# Designing a minibinder against a SmpA/OmlA domain protein

The surface covered by this binder was a face of β-strands and their neighboring loops on a lipoprotein SmpA/OmlA domain-containing protein from Gammaproteobacteria. It offered aromatic and aliphatic side chains, with charged groups among them. The binder was a helical protein of 68 residues.

Target sequence: MRLEQRITDLENRVTALERLLEETNAKDRWKDPILWRRIKREMSSDDIQKLLGKPARIEQQIFTSWYYHPSSKLHSYVWFDEGKVLGWEVPD

Starting binder: SMSPEQGIVIVLEYVLIKGNDEEAILKDLMENGMSEEVAKKVMEKAYELIDTMDKMELIRLWLSLKEQ

Predicted starting complex, target first:
Amino acid sequence: MRLEQRITDLENRVTALERLLEETNAKDRWKDPILWRRIKREMSSDDIQKLLGKPARIEQQIFTSWYYHPSSKLHSYVWFDEGKVLGWEVPD
Amino acid sequence: SMSPEQGIVIVLEYVLIKGNDEEAILKDLMENGMSEEVAKKVMEKAYELIDTMDKMELIRLWLSLKEQ
């Protein structure tokens, strides 16, 4: 394998690892309780996604609920009324 | 803490059965752990539903929310 091809392979691997790390960090942001202290009522759902990352589940009835914990509904969630934060419960 | 949908259940129960007493509803929501600000938003949404839905639709909604 020529040196030029080895450099390209390494660059591709670094890029892939950087994307995986960014995805992992985004998945873990909701676990940081400091970030939940930045939530304010009337923030948009886009603001919450930028702050906490993508939720694990979204339930939509009269209100929209974003659950971050994979199984529990008792904590780590945000409620929206018409796309604006109504309330939330921090992680345990 | 109580979900906003469970708050709607409480408001509908008053309006459909117990009598529409806004002070009592607010007190009951807060006694169930809802902040005053959230309780007022839940009541506003519930009264919007009451104004836009007929009684049978409201009863079906109320029963549906209770079963969650």

All structures and changes in binding came from a computational model, and none was measured. Each trial made one or more swaps in the binder and was compared with the parent sequence, the best design up to that point.

## Trial 1: G7→K

Binder G7, in helix 1, had no stable contact with the target. Swapping it for lysine was computed to be favorable, and the variant became the parent sequence. K7 lay against target W79, probably because its long aliphatic stem could cover a ring that glycine could not reach. The pose also shifted, bringing binder M2 and P4 to target Y77, so the benefit may have extended beyond the new contact.

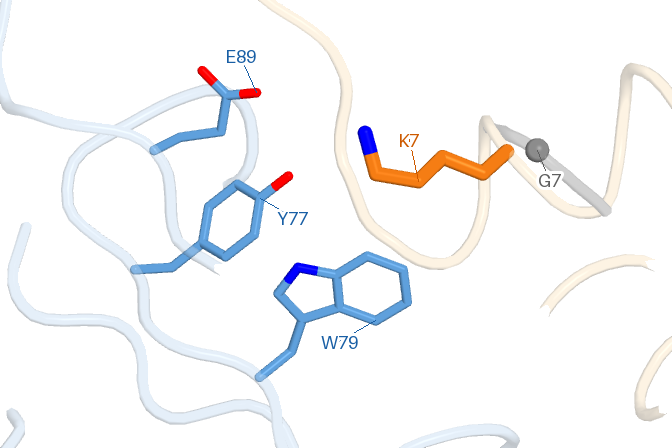
G7→K near target Y77, W79 and E89, with the old binder laid onto the new pose, the old residue gray, the new one orange and the target's residues blue. The close-ups each come from a single predicted structure, whose polar contacts are dashed; the text goes by what most predictions agree on, which may be fewer bonds.

## Trial 2: P4→E

Binder P4, at the start of helix 1, rested on target Y77 and W79. With glutamate there, computed binding went down sharply. The model could no longer place the binder reliably. A compact, nonpolar ring likely suited this aromatic patch better than a flexible, charged side chain.

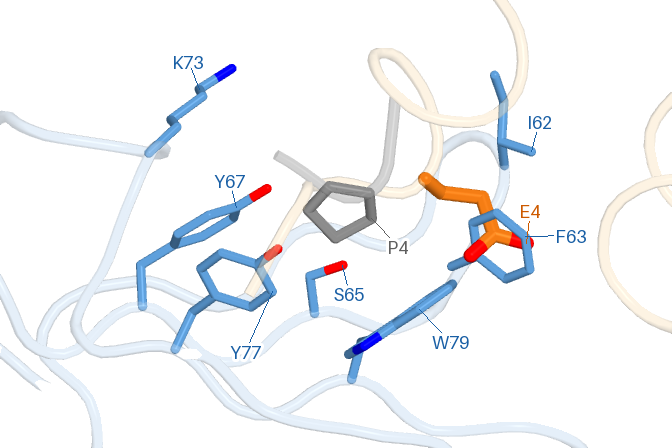
P4→E near target F63, Y77 and W79, with the variant laid onto the earlier design's pose.

## Trial 3: S3→P

Binder S3, in the N-terminal loop, touched target K73. The proline variant scored above the parent sequence and replaced it. P3 leaned on target L74, while binder E5 gained hydrogen bonding to the backbone of target I62. Proline may have stiffened the loop while offering the leucine a nonpolar partner.

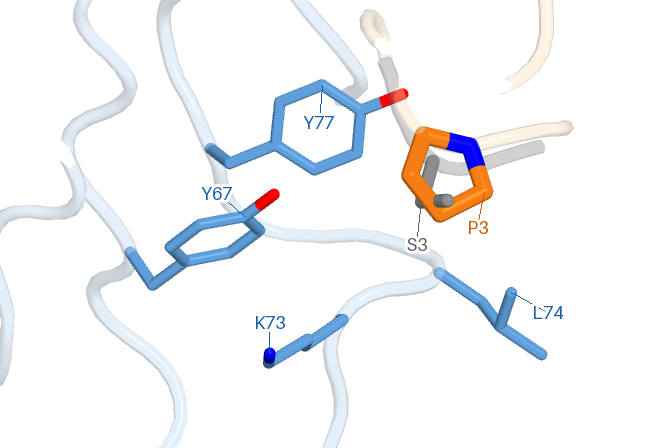
S3→P beside target Y67, K73, L74 and Y77.

## Trial 4: V38→R/K45→R

In binder helix 3, V38 contacted target R41, W79 and L86, while K45 lay across target I62 and F63 and formed a salt bridge with D81. The double swap was computed to be strongly unfavorable, and no dependable pose emerged. Arginine at 38 may have crowded a largely nonpolar site and repelled target R41, but neither swap was tested alone.

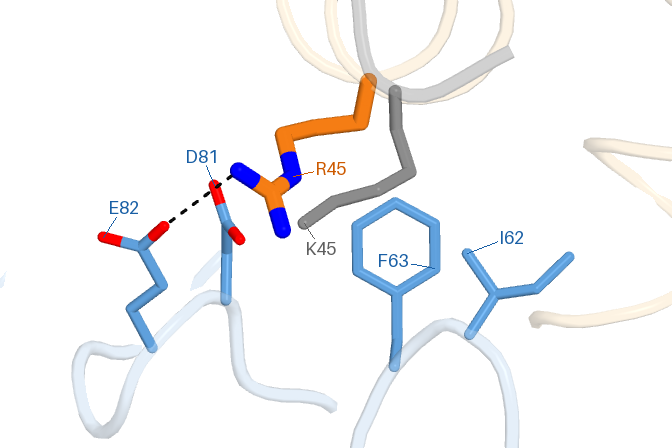
K45→R near target I62, F63, D81 and E82.

## Trial 5: P4→W

By now binder P4 sat among target F63, Y77 and W79. Tryptophan scored far below the parent sequence and left the binder's placement uncertain. Together with the glutamate result, this suggested that the site needed proline's small size or its backbone constraint, and that hydrophobicity alone was not enough.

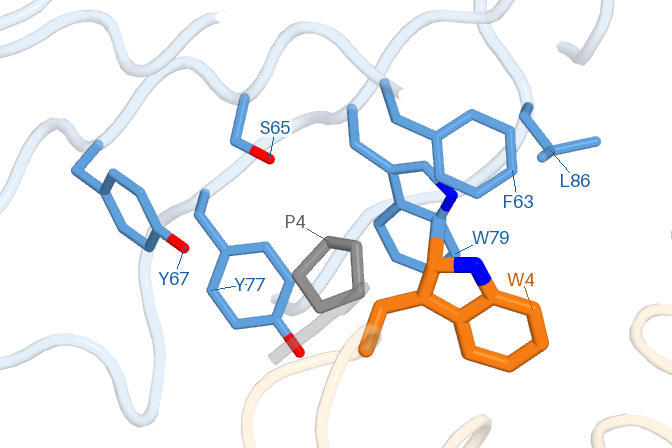
P4→W among target F63, Y77 and W79.

## Trial 6: E5→M/L65→N

Binder E5, in helix 1, touched target Q61 and I62 and hydrogen-bonded to the backbone of I62 and F63. Binder L65, in helix 4, also touched I62. Computed binding fell steeply with the two swaps. M5 still reached I62 but lacked the hydrogen bonds, and N65 had no lasting contact. Either loss could have contributed.

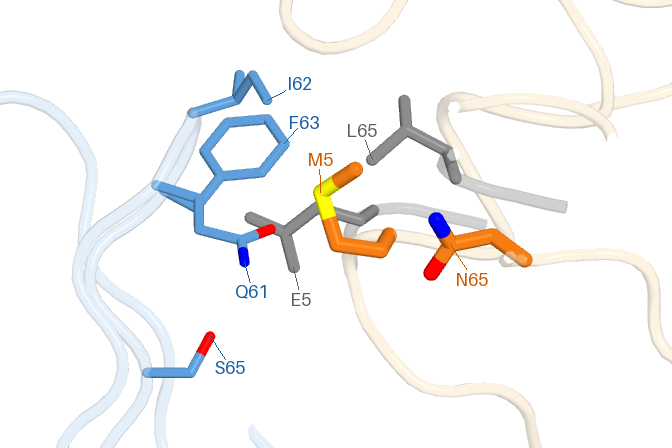
E5→M/L65→N, with target Q61, I62, F63 and S65.

## Trial 7: E5→Q

This swap replaced the carboxylate of binder E5, which bonded to the backbone of target I62 and F63, with an amide. It was computed to be unfavorable. Q5 kept only the contact with target Q61. Since the two side chains are similar in size, the likely difference was that a charged carboxylate accepts hydrogen bonds from backbone NH groups more strongly.

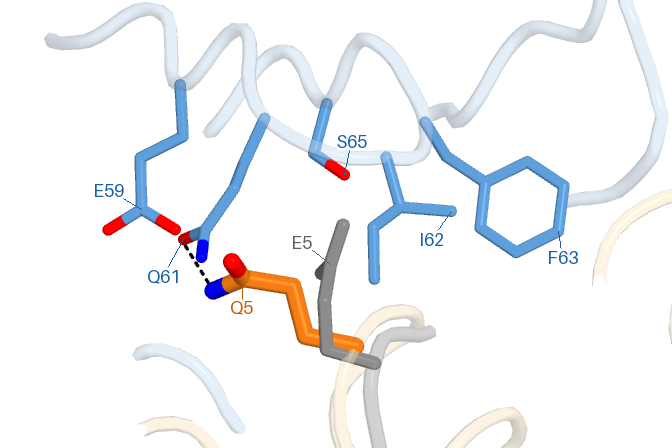
E5→Q beside target Q61, I62 and F63.

## Trial 8: E5→D/E22→R

Binder E5 again began with its hydrogen bonds to target I62 and F63, whereas E22, in helix 2, had no regular partner on the target. Computed binding went up, and both swaps were carried forward. D5 kept the hydrogen bonds, R22 stayed out of the interface, and binder S1 gained a backbone hydrogen bond with target L74. The shorter acid may have seated the N-terminus better, although this trial could not separate the swaps.

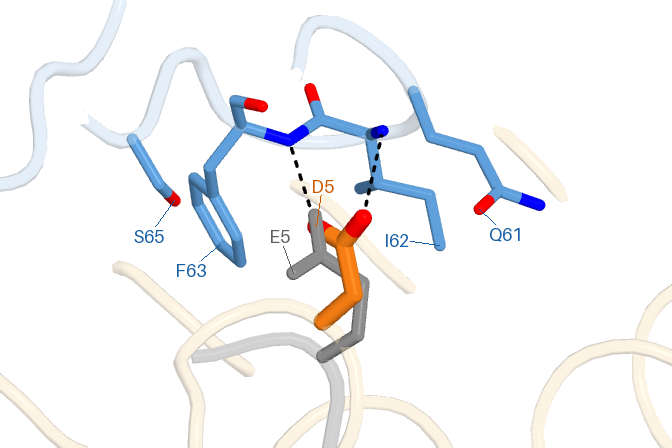
E5→D beside target Q61, I62, F63 and S65.

## Trial 9: E37→D/L49→N

In binder helix 3, E37 lay against target R41 and formed a salt bridge with it, and L49 touched target I62. The variant scored well below the parent sequence. D37 preserved the salt bridge, but N49 only grazed I62, which also lost its contact with binder L65. Weaker nonpolar cover of I62 was a plausible cause, though the shortened acid may have mattered too.

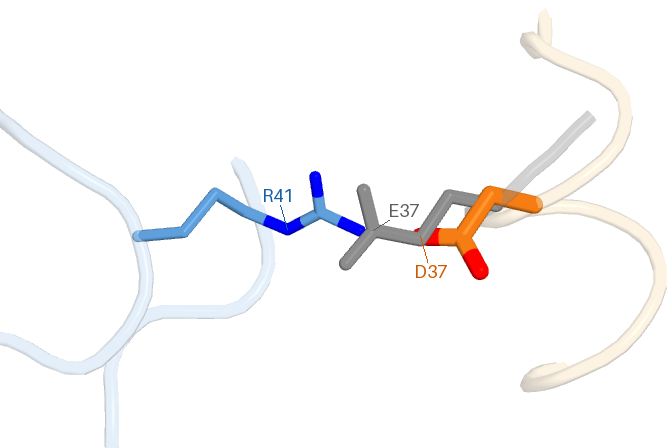
E37→D next to target R41.

## Trial 10: E37→K/L49→M

The same binder positions, facing target R41 and I62, now received lysine and methionine. Computed binding was essentially unchanged, and the parent sequence was kept. K37 lost the salt bridge and hardly reached R41, while M49 maintained contact with I62. Either the salt bridge mattered little or methionine offset its loss.

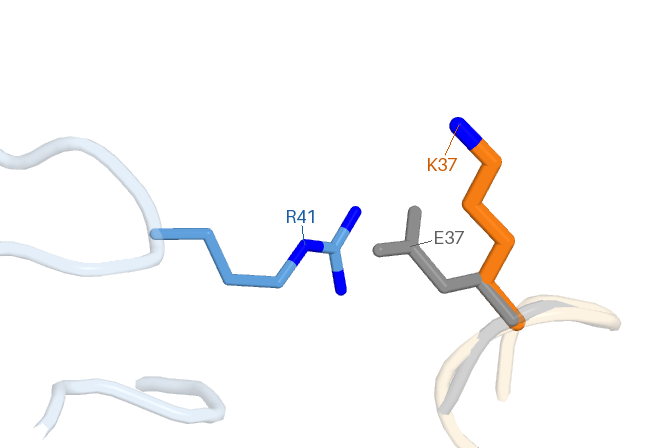
E37→K next to target R41.

## Trial 11: E13→D/L49→M

Binder E13, in helix 1, made no persistent target contact, and L49 rested on target I62. This pair was computed to be favorable and entered the parent sequence. D13 remained out of contact, and M49 lay on I62, while binder L65 and Q68 lost their respective interactions with target I62 and Q61. Flexible methionine may have fitted the isoleucine better, but the contacts did not explain the gain or assign it to either swap.

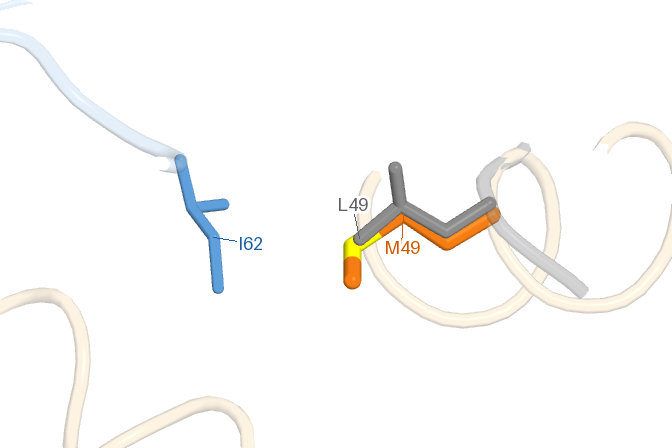
L49→M against target I62.

## Trial 12: D5→V

Binder D5 touched target I62 and hydrogen-bonded to the backbone of I62 and F63. Valine sent computed binding down by a wide margin. V5 contacted target Q61 and I62, but its side chain could not form hydrogen bonds, and the bond between binder S1 and target L74 disappeared too. Nonpolar contact apparently could not replace the polar anchor.

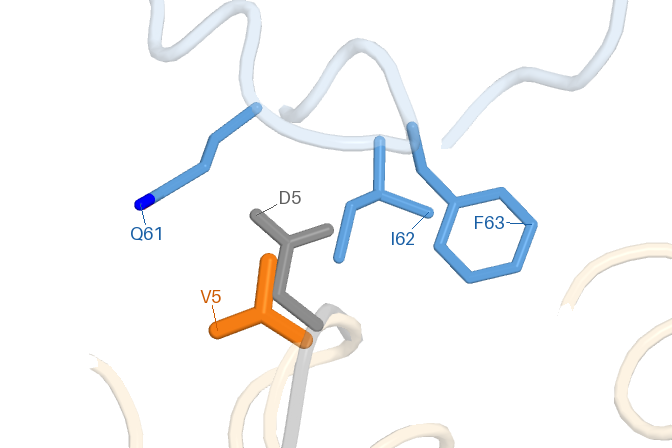
D5→V beside target Q61, I62 and F63.

## Trial 13: S1→M

Binder S1 touched target E89 and shared a backbone-to-backbone hydrogen bond with target L74. The methionine variant scored about level with the parent sequence and was not adopted. M1 kept both interactions, as might be expected when the hydrogen bond does not involve the side chain.

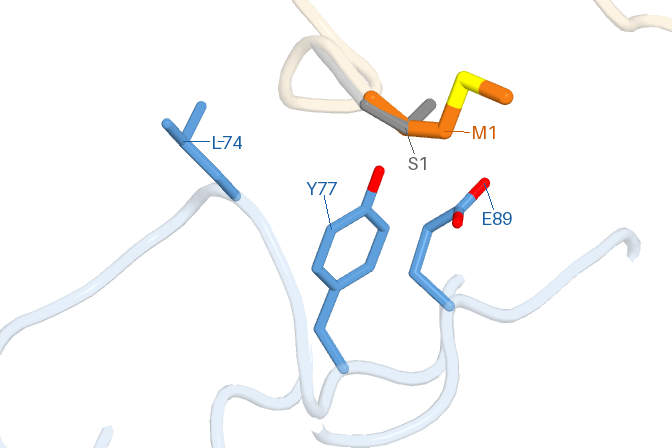
S1→M near target L74, Y77 and E89.

## Trial 14: D5→V/Q68→M

Binder D5 held the backbone of target I62 and F63, while the C-terminal Q68 only brushed target Q61 and K73. Changing both was computed to be highly unfavorable. V5 again touched Q61 and I62 without hydrogen bonds, and M68 found no stable partner. Valine alone had already caused a large drop, so it probably accounted for this one.

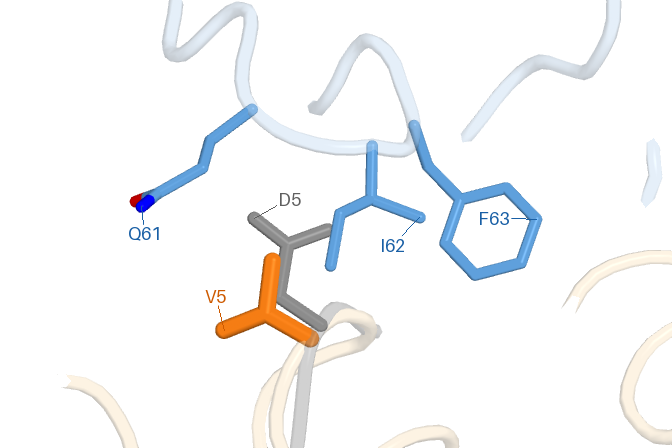
D5→V in the double swap, with target Q61, I62 and F63.

## Trial 15: P3→T/V42→F

Binder P3 lay on target L74, and V42, in helix 3, lay on target W79. The variant scored far below the parent sequence, with no trustworthy pose. Threonine may have loosened the loop, or phenylalanine may have been too bulky beside W79, but the two effects could not be told apart.

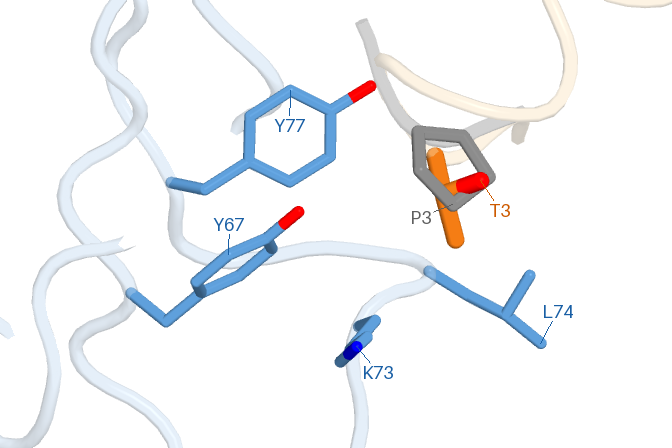
P3→T near target Y67, K73, L74 and Y77.

## Trial 16: D5→E

This swap lengthened binder D5, the acid bonded to the backbone of target I62 and F63, by one methylene. Computed binding went down markedly. E5 kept those hydrogen bonds and also touched target Q61, so the contacts did not explain the drop. The longer chain may have paid more to hold the same geometry. The result supported aspartate as the useful swap in trial 8.

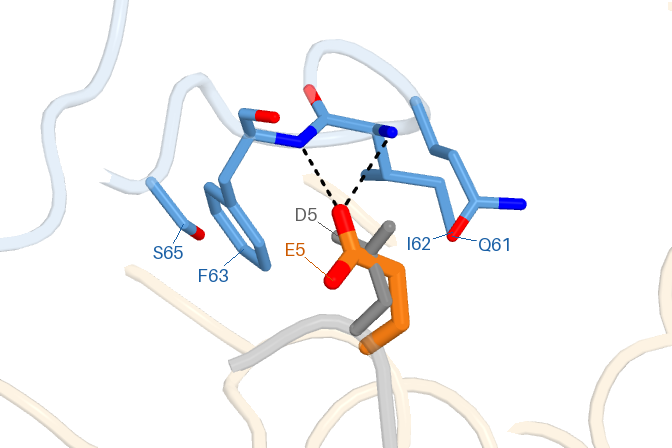
D5→E beside target Q61, I62, F63 and S65.

## The final design

The best design came from trial 11 and carried S3→P/E5→D/G7→K/E13→D/E22→R/L49→M. It scored far above the starting binder, and its interface was predicted with confidence.

Final binder: SMPPDQKIVIVLDYVLIKGNDREAILKDLMENGMSEEVAKKVMEKAYEMIDTMDKMELIRLWLSLKEQ

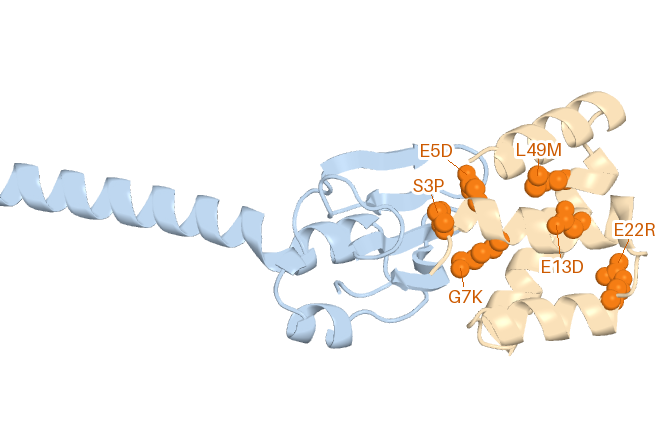
The whole final complex, with the target pale blue, the binder pale orange and the side chains that differ from the start as orange spheres.

## What this target wants from a binder

The predictions favored a closely fitted N-terminal segment. At binder position 5 they preferred a short carboxylate to meet the backbone of target I62 and F63. Glutamate scored lower, and the variants with neutral side chains lost the hydrogen bonds. Proline was preferred at 3, against target L74, and at 4, among F63, Y77 and W79. Lysine at 7 supplied a long side chain over W79, while position 1 tolerated either serine or methionine.

Elsewhere, the favored design covered target I62 with binder I8, M49 and L61, placed the small V38 and V42 against W79, and used K45 to span I62 and F63 while pairing with D81. These preferences were less certain, since the positions were changed only in pairs or not at all. The salt bridge to target R41 appeared dispensable, at least alongside M49.

The clearest things to avoid were a charged or bulky replacement for binder P4 and any of the tested replacements for D5. More tentatively, the predictions argued against larger side chains at 38 and 42 and against polar replacements for the nonpolar residues around target I62.